Student: How can a small helical protein grip a site where greasy patches lie among charged and polar side chains? The target is the gliding motility lipoprotein GldH, from a Flavobacteriaceae bacterium.

The target sequence is: MRGFSFILITFFVLILSCKDEDTLYSSHIETKGAWLKNEPIKASLEINESPIDIYLILKLNEDYPFSNIYLLSNISSPDLKITDTISFKFDYSKNKSLLSRQMRIKTFRIPIHKNMNLNERTSVEISHAVRFIDSTRPVMKLEGILDVGILVNKSNEEI

The starting binder, 64 residues long, is: MSDEAWRIYTELQFAFQALADGELKIYEASLEKFRKFLEKASEEDRRKIEEDYEFFKEQVRKAQ

A model of the two together, with the target as the first chain:
Amino acid sequence: MRGFSFILITFFVLILSCKDEDTLYSSHIETKGAWLKNEPIKASLEINESPIDIYLILKLNEDYPFSNIYLLSNISSPDLKITDTISFKFDYSKNKSLLSRQMRIKTFRIPIHKNMNLNERTSVEISHAVRFIDSTRPVMKLEGILDVGILVNKSNEEI
Amino acid sequence: MSDEAWRIYTELQFAFQALADGELKIYEASLEKFRKFLEKASEEDRRKIEEDYEFFKEQVRKAQ
């Protein structure tokens, strides 16, 4: 391997890193302190790229009363319907530092679906499916959620 | 907040959250992504987000 070739390869990698922008869709709603069960976050995707990753972004404050969240995801197109129930545990085990305890807003990136082939018209609807402890009753007004967002990225090729 | 500003601010929040949790590799990656997004932001969004970044850095310094 020649030294000139190493320099050229290194320079090429740096250029590629500078131009990597893989977000294909983003939207969010401010939930005014609570996420209502009957108000799912919705996205209408007209992206013809594949494969893609779909994430939900949640921003929680100290009023959120649970250690986890249950989500109901409905992804549909003319040719496909996918319904998923996602359970996500909020990991607070690292809350040992003074800074960690002082942070009022915790932000989470929750995988909804990965490596999905997207149809031209694809609907995504995500709602919470939280229930009261020791009860079958749903929580209609899920307090402590400040922001709910959908992010769609181009899937990364694993090398 | 626009979706672009929301995305930039979200990555800043991930970075500081990771730092507070002691996840140094995640912090460094999230901070680099934040800086790249911030370079592309409008001057108005950049100025406001940079003010919050400097404020948070000061809170980190005080907590140590």

Tutor: It has to cover the greasy parts without leaving buried polar groups unpaired. Here its first helix lies across the target's strands, while its third reaches a nearby loop. Every structure and binding effect we discuss is computed, not measured.

Student: I'll name binder residues first, then the target residues they touch. Glu51 and Val60 are in the third helix; Glu51 has no lasting partner, and Val60 rests on Leu99. Would you keep the Glu51Ala, Val60Tyr variant or drop it?

Tutor: Keep it; predicted binding improves greatly, making it the working design. Neither new residue holds a steady contact, though binder Phe55 now meets target Ser100 and binder Asp21 leaves target Lys94. The contacts don't explain so large a gain.

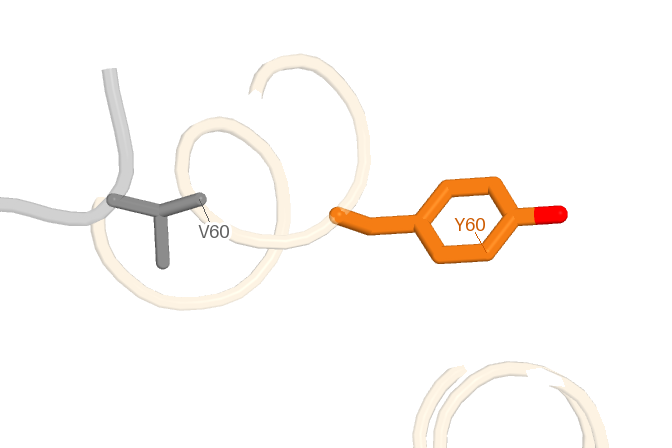
Val60Tyr, with no target residue near enough to draw; close-ups show old side chains in gray, new ones in orange and target residues in blue. Dashes in these pictures mark polar contacts in a single prediction; the text goes by what most predictions agree on, which may be fewer bonds.

Student: At the binder's tip, Met1's backbone hydrogen-bonds to His28. Asp3 bonds to His28 too, and lies against Ser26 and Ser27. With Met1Gln and Asp3Leu, would binding get stronger?

Tutor: No, it is predicted to weaken sharply. Both positions let go and the binder shifts. Leucine's side chain cannot hydrogen-bond, which plausibly loosens this end.

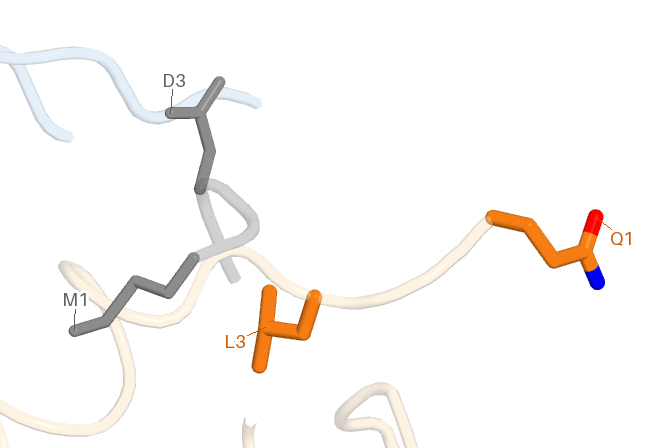
Asp3Leu and Met1Gln, with no target residue near enough to draw.

Student: Phe16, in the first helix, grazes Gln102 and Met103, and Asp52, in the third, hydrogen-bonds to Gln102. If Phe16Glu with Asp52Asn were built, would it beat the working design?

Tutor: Probably not; it is expected to fall far short, with no dependable binding arrangement. A charge replacing a greasy ring may disturb the binder's own packing, but either swap could be responsible.

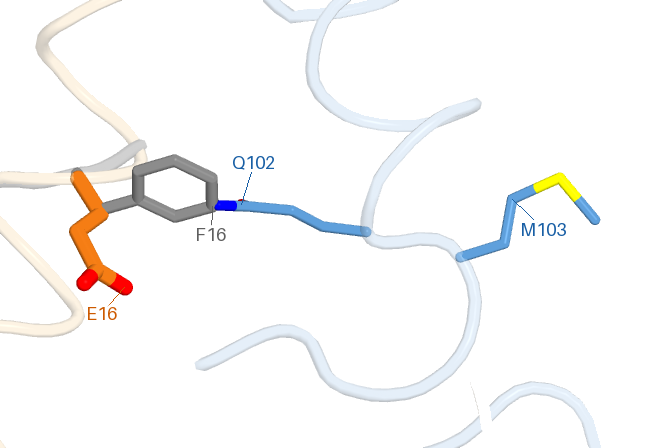
Phe16Glu beside target Gln102 and Met103.

Student: In the first helix, Arg7 lies against Thr23, Ser26 and Leu151, and Thr10 hydrogen-bonds to Lys59. Is binding better after Arg7Gln and Thr10Glu, or not?

Tutor: Not. It's predicted to be much worse, with no trustworthy placement. Glutamate beside a lysine sounds attractive, but it may not fit where compact threonine does, and glutamine lacks arginine's reach.

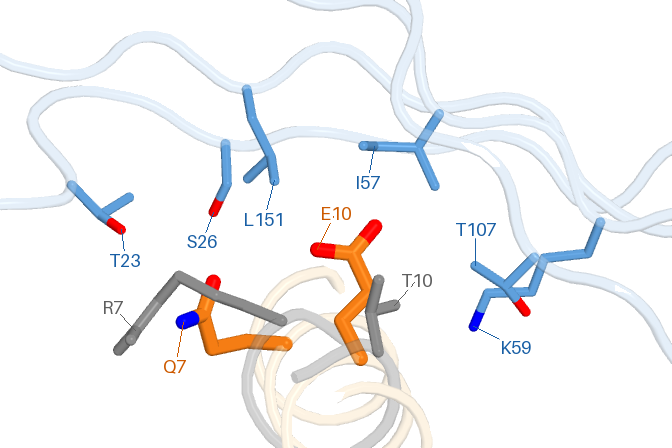
Thr10Glu and Arg7Gln amid target Thr23, Lys59 and Leu151.

Student: Asp52 bonds to Gln102, which nearby Phe56 only brushes. Should I prioritize Asp52Asn with Phe56Ile?

Tutor: No, deprioritize it; modelled binding falls steeply. Both positions lose touch, the binder moves, and its Phe55 leaves target Ser100. Asp52Asn has now appeared in two weaker variants, which is suggestive, though it never comes alone.

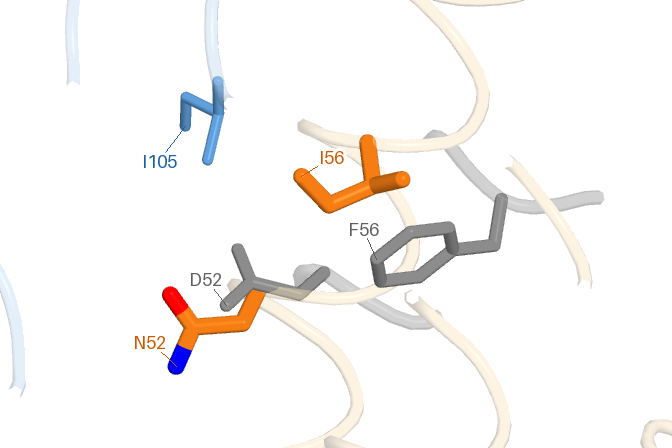
Phe56Ile and Asp52Asn, with target Ile105.

Student: Trp6 covers Ser26, His28, Ile57, Gly149 and Leu151 and bonds to Asp147. Arg7 and Thr10 sit as before, and Phe55 meets Ser100, Gln102 and Met103. Does the Trp6Tyr, Arg7Leu, Thr10Lys, Phe55Leu variant retain less affinity than the working design?

Tutor: Yes, far less by prediction, and its position is uncertain. Two rings are replaced by smaller groups and a lysine faces target Lys59, so lost packing and repulsion are both plausible.

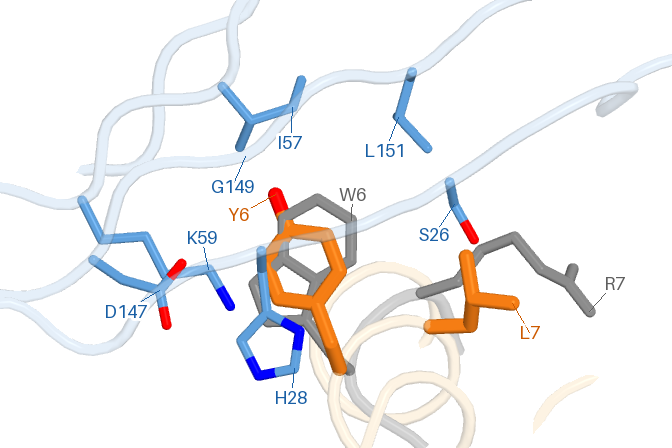
Trp6Tyr and Arg7Leu among target His28, Ile57, Asp147 and Leu151.

Student: Phe14 sits on Ile57, Thr107, Phe108 and Arg109, and Gln17 bonds to Thr107's backbone. Ser2 skims His28, and Phe56 skims Gln102. Would you keep or drop Ser2Lys, Phe14Ile, Gln17Lys and Phe56Tyr together?

Tutor: Drop them; predicted binding suffers badly, and no convincing complex emerges. Isoleucine probably covers less than the ring does, and lysine brings positive charge toward target Lys106, but the causes can't be separated.

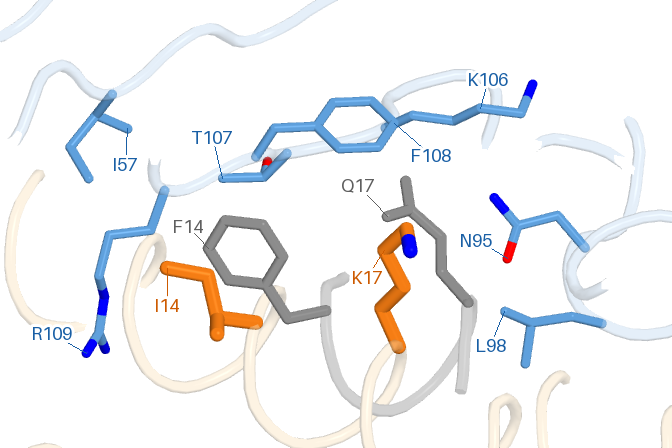
Gln17Lys and Phe14Ile near target Ile57, Lys106, Thr107 and Arg109.

Student: Glu4, Ile8, Ser30 and Gln59, spread over the three helices, have no regular target partners. If the binder carried Glu4Lys, Ile8Val, Ser30His and Gln59Glu, would binding get stronger?

Tutor: Yes, it is predicted to get stronger, and this becomes the working design. His30 reaches target Ile159, and Glu59 settles against target Ser100 and Met103, while Lys4 and Val8 stay clear. Binder Met1, Arg7 and Lys33 also gain hydrogen bonds. A broader footprint may explain the gain.

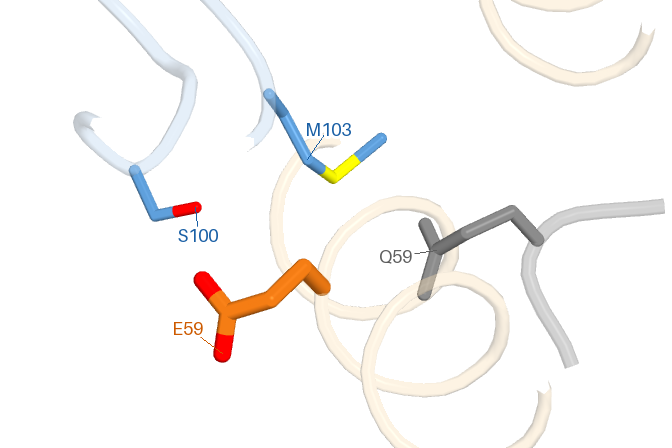
Gln59Glu against target Ser100 and Met103.

Student: In the second helix, Ala29 just reaches Ile159, and Lys40 has no stable partner. Would a variant with Ala29Glu and Lys40Glu beat the working design?

Tutor: Probably not; it is expected to fall short. Neither glutamate finds a partner, and binder His30 and Lys33 lose target Ile159. The target's acidic tail may repel the added negative charge.

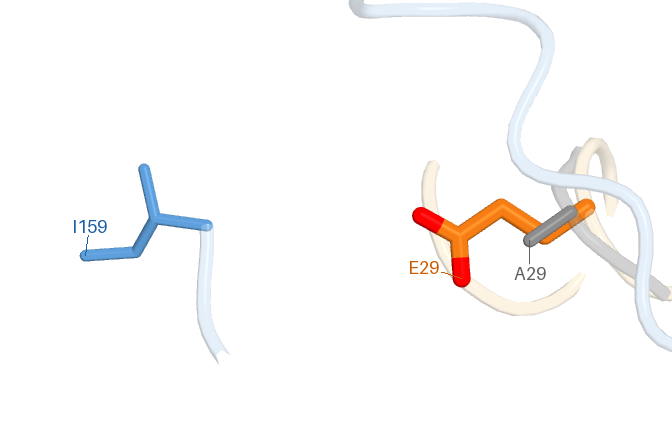
Ala29Glu near target Ile159.

Student: Gln17 rests on Lys106 and Thr107, bonding to the latter's backbone, and His30 leans on Ile159. Is binding better after Gln17Ile and His30Val?

Tutor: No, it's much worse in the prediction. Ile17 only grazes the target, Val30 loses contact, and binder Lys33 releases target Ile159. These short, branched side chains seem to lack the reach, and isoleucine cannot replace the amide's bond.

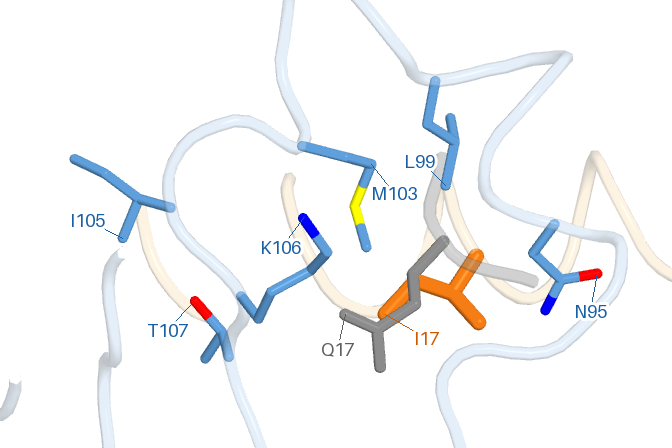
Gln17Ile near target Asn95, Leu99 and Thr107.

Student: Asp3 holds Ser26, Ser27 and His28, while Ala20, late in the first helix, bonds through its backbone to Asn95. Should I prioritize Asp3Glu with Ala20Gly?

Tutor: No; computed binding falls. Glu3 keeps the His28 bonds but leaves Ser26, and binder Met1 loses its own bond to His28. Gly20 loses the Asn95 bond. The longer acid may fit less neatly, or glycine may loosen the helix.

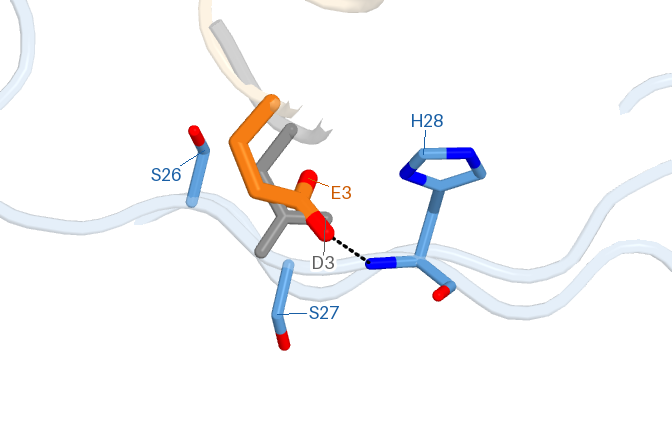
Asp3Glu beside target Ser26, Ser27 and His28.

Student: Tyr9, in the first helix, brushes Lys59, and Gln17 has its bond to Thr107's backbone. Does the Tyr9Phe, Gln17Met variant retain less affinity?

Tutor: Yes, it is predicted to retain far less. Phe9 brushes Lys59 just as tyrosine does. Met17 touches Asn95 and Thr107 without the hydrogen bond. With the lysine and isoleucine variants, that suggests the amide matters, though none isolates it.

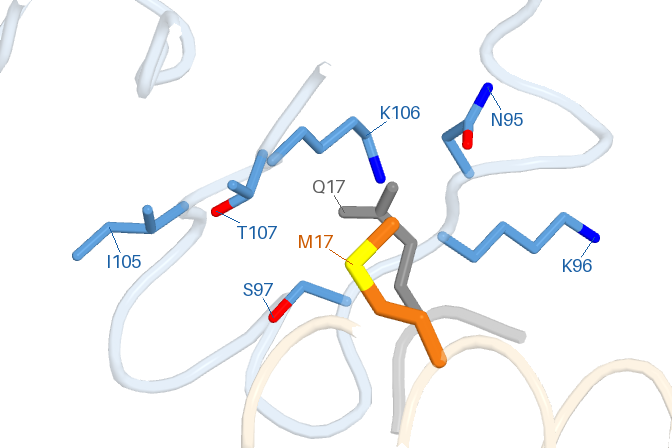
Gln17Met near target Asn95, Lys106 and Thr107.

Student: Trp6 now lies over Ser26, His28, Ile57, Lys59 and Gly149, and binder Glu59 meets Ser100 and Met103. Would you keep or drop Trp6Tyr with Glu59Gln?

Tutor: Drop it; modelled binding suffers greatly. Tyr6 picks up Asp147 but gives up Ser26 and Ile57, and Gln59 merely skims Leu99. Tyrosine probably spans this patch less well, but undoing Gln59Glu may cost something too.

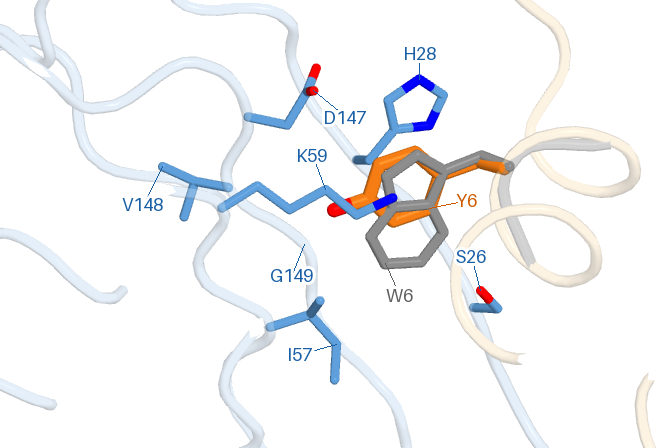
Trp6Tyr over target His28, Ile57, Lys59 and Asp147.

Student: Met1's backbone bonds to target His28 and Glu30, and Thr10 bonds to Lys59. With Met1Thr and Thr10Trp, would binding get stronger?

Tutor: No, it is expected to weaken severely, leaving no reliable fit. Glutamate, lysine and tryptophan are all larger than threonine, so position 10 may be short of room, although each comes with other swaps.

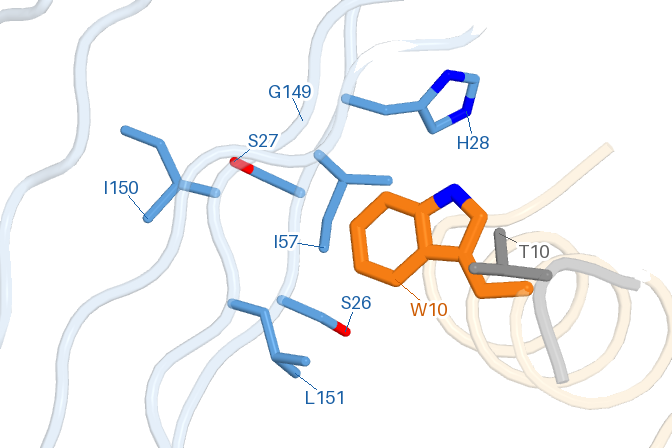
Thr10Trp near target Ser26, His28, Ile57 and Leu151.

Student: Ala20 bonds to Asn95 and Asp21 to Ser93. In the second helix, Phe37 grazes Asp22 and Thr23, and Lys40 is unpaired. Would Ala20Gly, Asp21Pro, Phe37Met and Lys40Glu together beat the working design?

Tutor: Probably not; the variant is predicted to fall far short. Both bonds go, Met37 only brushes target Asp20, and the binder shifts, losing target Ile159. Glycine followed by proline likely unsettles the helix end. A new salt bridge from binder Glu11 to target Arg109 doesn't make up for it.

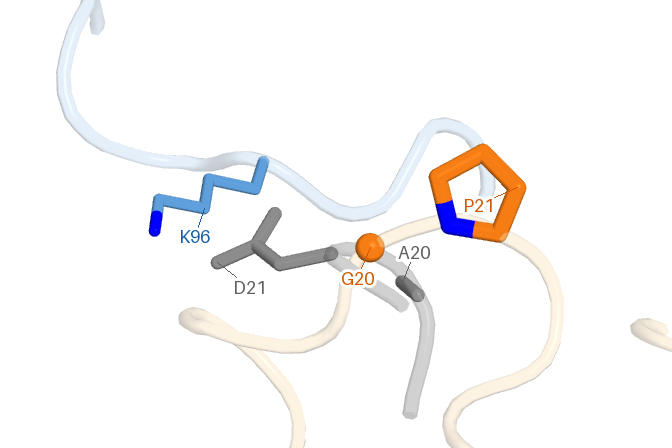
Ala20Gly and Asp21Pro, with target Lys96.

Student: Phe14 covers Ile57 and Thr107 through Arg109, and Ala63, near the binder's end, grazes Leu98. Is binding better after Phe14Met and Ala63Gln, or not?

Tutor: Not; predicted binding is worse. Met14 keeps only Thr107, while Gln63 lightly touches Leu98 and Leu99. As with isoleucine, being greasy seems insufficient without the broad, flat ring.

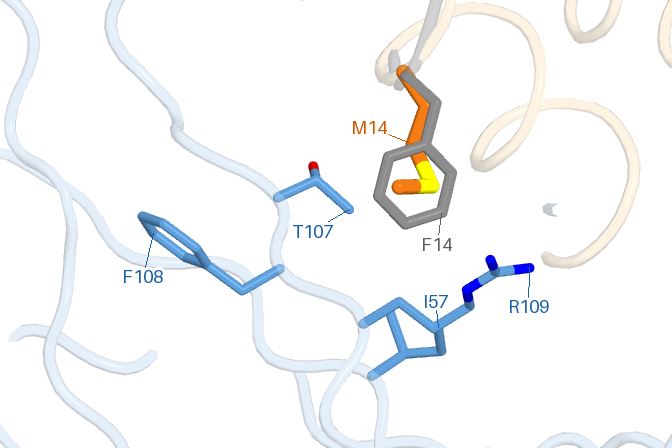
Phe14Met by target Ile57, Thr107, Phe108 and Arg109.

Student: Met1 bonds to target His28 and Glu30, and Ser2 skims His28. Arg7 bonds to Thr23 and lies on Leu151, and Lys33 bonds to Ile159's backbone. Should I prioritize Met1Thr, Ser2Asn, Arg7Trp and Lys33Phe together?

Tutor: No, deprioritize them; computed binding falls heavily. Thr1 and Phe33 lose contact, Asn2 still skims His28, and Trp7 keeps only Leu151. The binder shifts, and its Asp3 loses much of its hold. Rings apparently can't replace these long hydrogen-bond donors, though the altered tip may contribute.

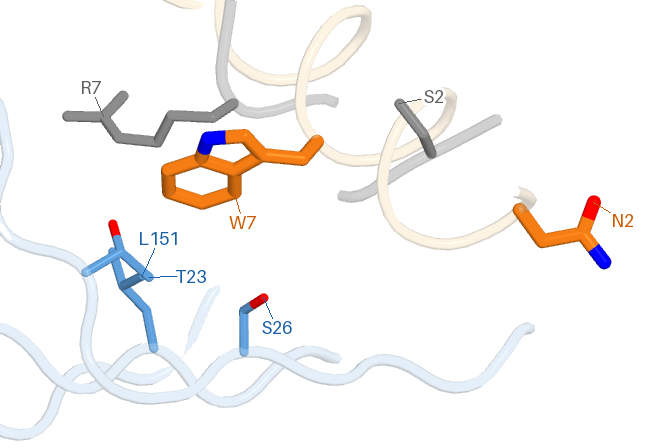
Arg7Trp and Ser2Asn, with target Thr23, Ser26 and Leu151.

Student: Ala20 has its backbone bond to Asn95, and Ile49, in the third helix, stays clear of the target. Does the Ala20Val, Ile49Leu variant retain less affinity?

Tutor: No, it is predicted to hold more, and it becomes the working design. Val20 trades that bond for contact with target Leu99, and binder Tyr60 now meets target Met103. Extra greasy contact is a plausible reason, consistent with both glycine variants faring worse, but Leu49 could help from outside the interface.

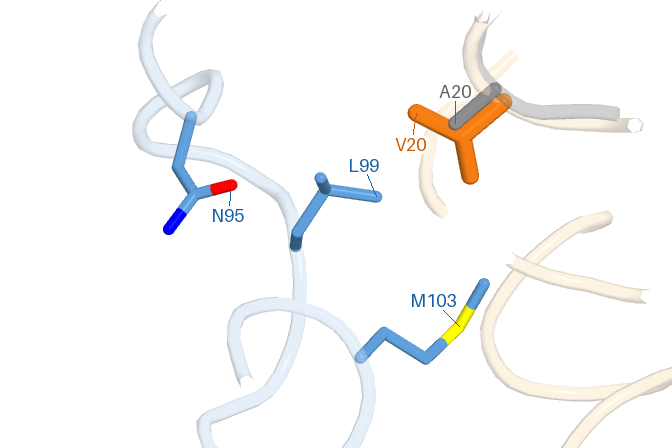
Ala20Val near target Asn95, Leu99 and Met103.

Student: Which design is best overall?

Tutor: That one, predicted to bind far better than the start, with a confidently modelled interface. It carries Glu4Lys, Ile8Val, Ala20Val, Ser30His, Ile49Leu, Glu51Ala, Gln59Glu and Val60Tyr.

Its sequence is: MSDKAWRVYTELQFAFQALVDGELKIYEAHLEKFRKFLEKASEEDRRKLEADYEFFKEEYRKAQ

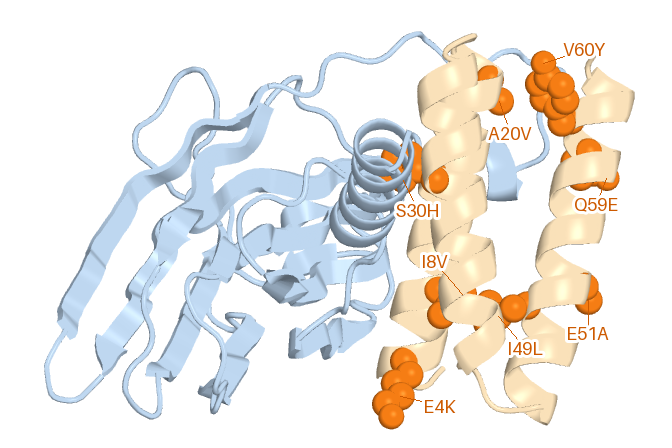
The final complex, with the target pale blue, the binder pale orange and side chains changed from the start as orange spheres.

Student: So what does this target want from a binder?

Tutor: Since the swaps come in groups, each preference is an inference. The predictions favor an intact first helix, with broad rings at Trp6 and Phe14 covering the strands around target Ile57. Around them they favor well-sized polar side chains: short, acidic Asp3 for target His28, long Arg7 for Thr23, compact Thr10 for Lys59, and Gln17's amide for the backbone of Thr107.

At the edges, they favor greasy Val20 against target Leu99, binder Phe55, Phe56, Glu59 and Tyr60 around target Ser100 to Met103, and binder His30 and Lys33 reaching target Ile159. Binder Lys40 also pairs with target Asp22 in the final model.

They disfavor shrinking those rings, enlarging position 10, replacing hydrogen-bonding side chains with greasy ones, adding acids to the second helix, and putting glycine or proline at the end of the first.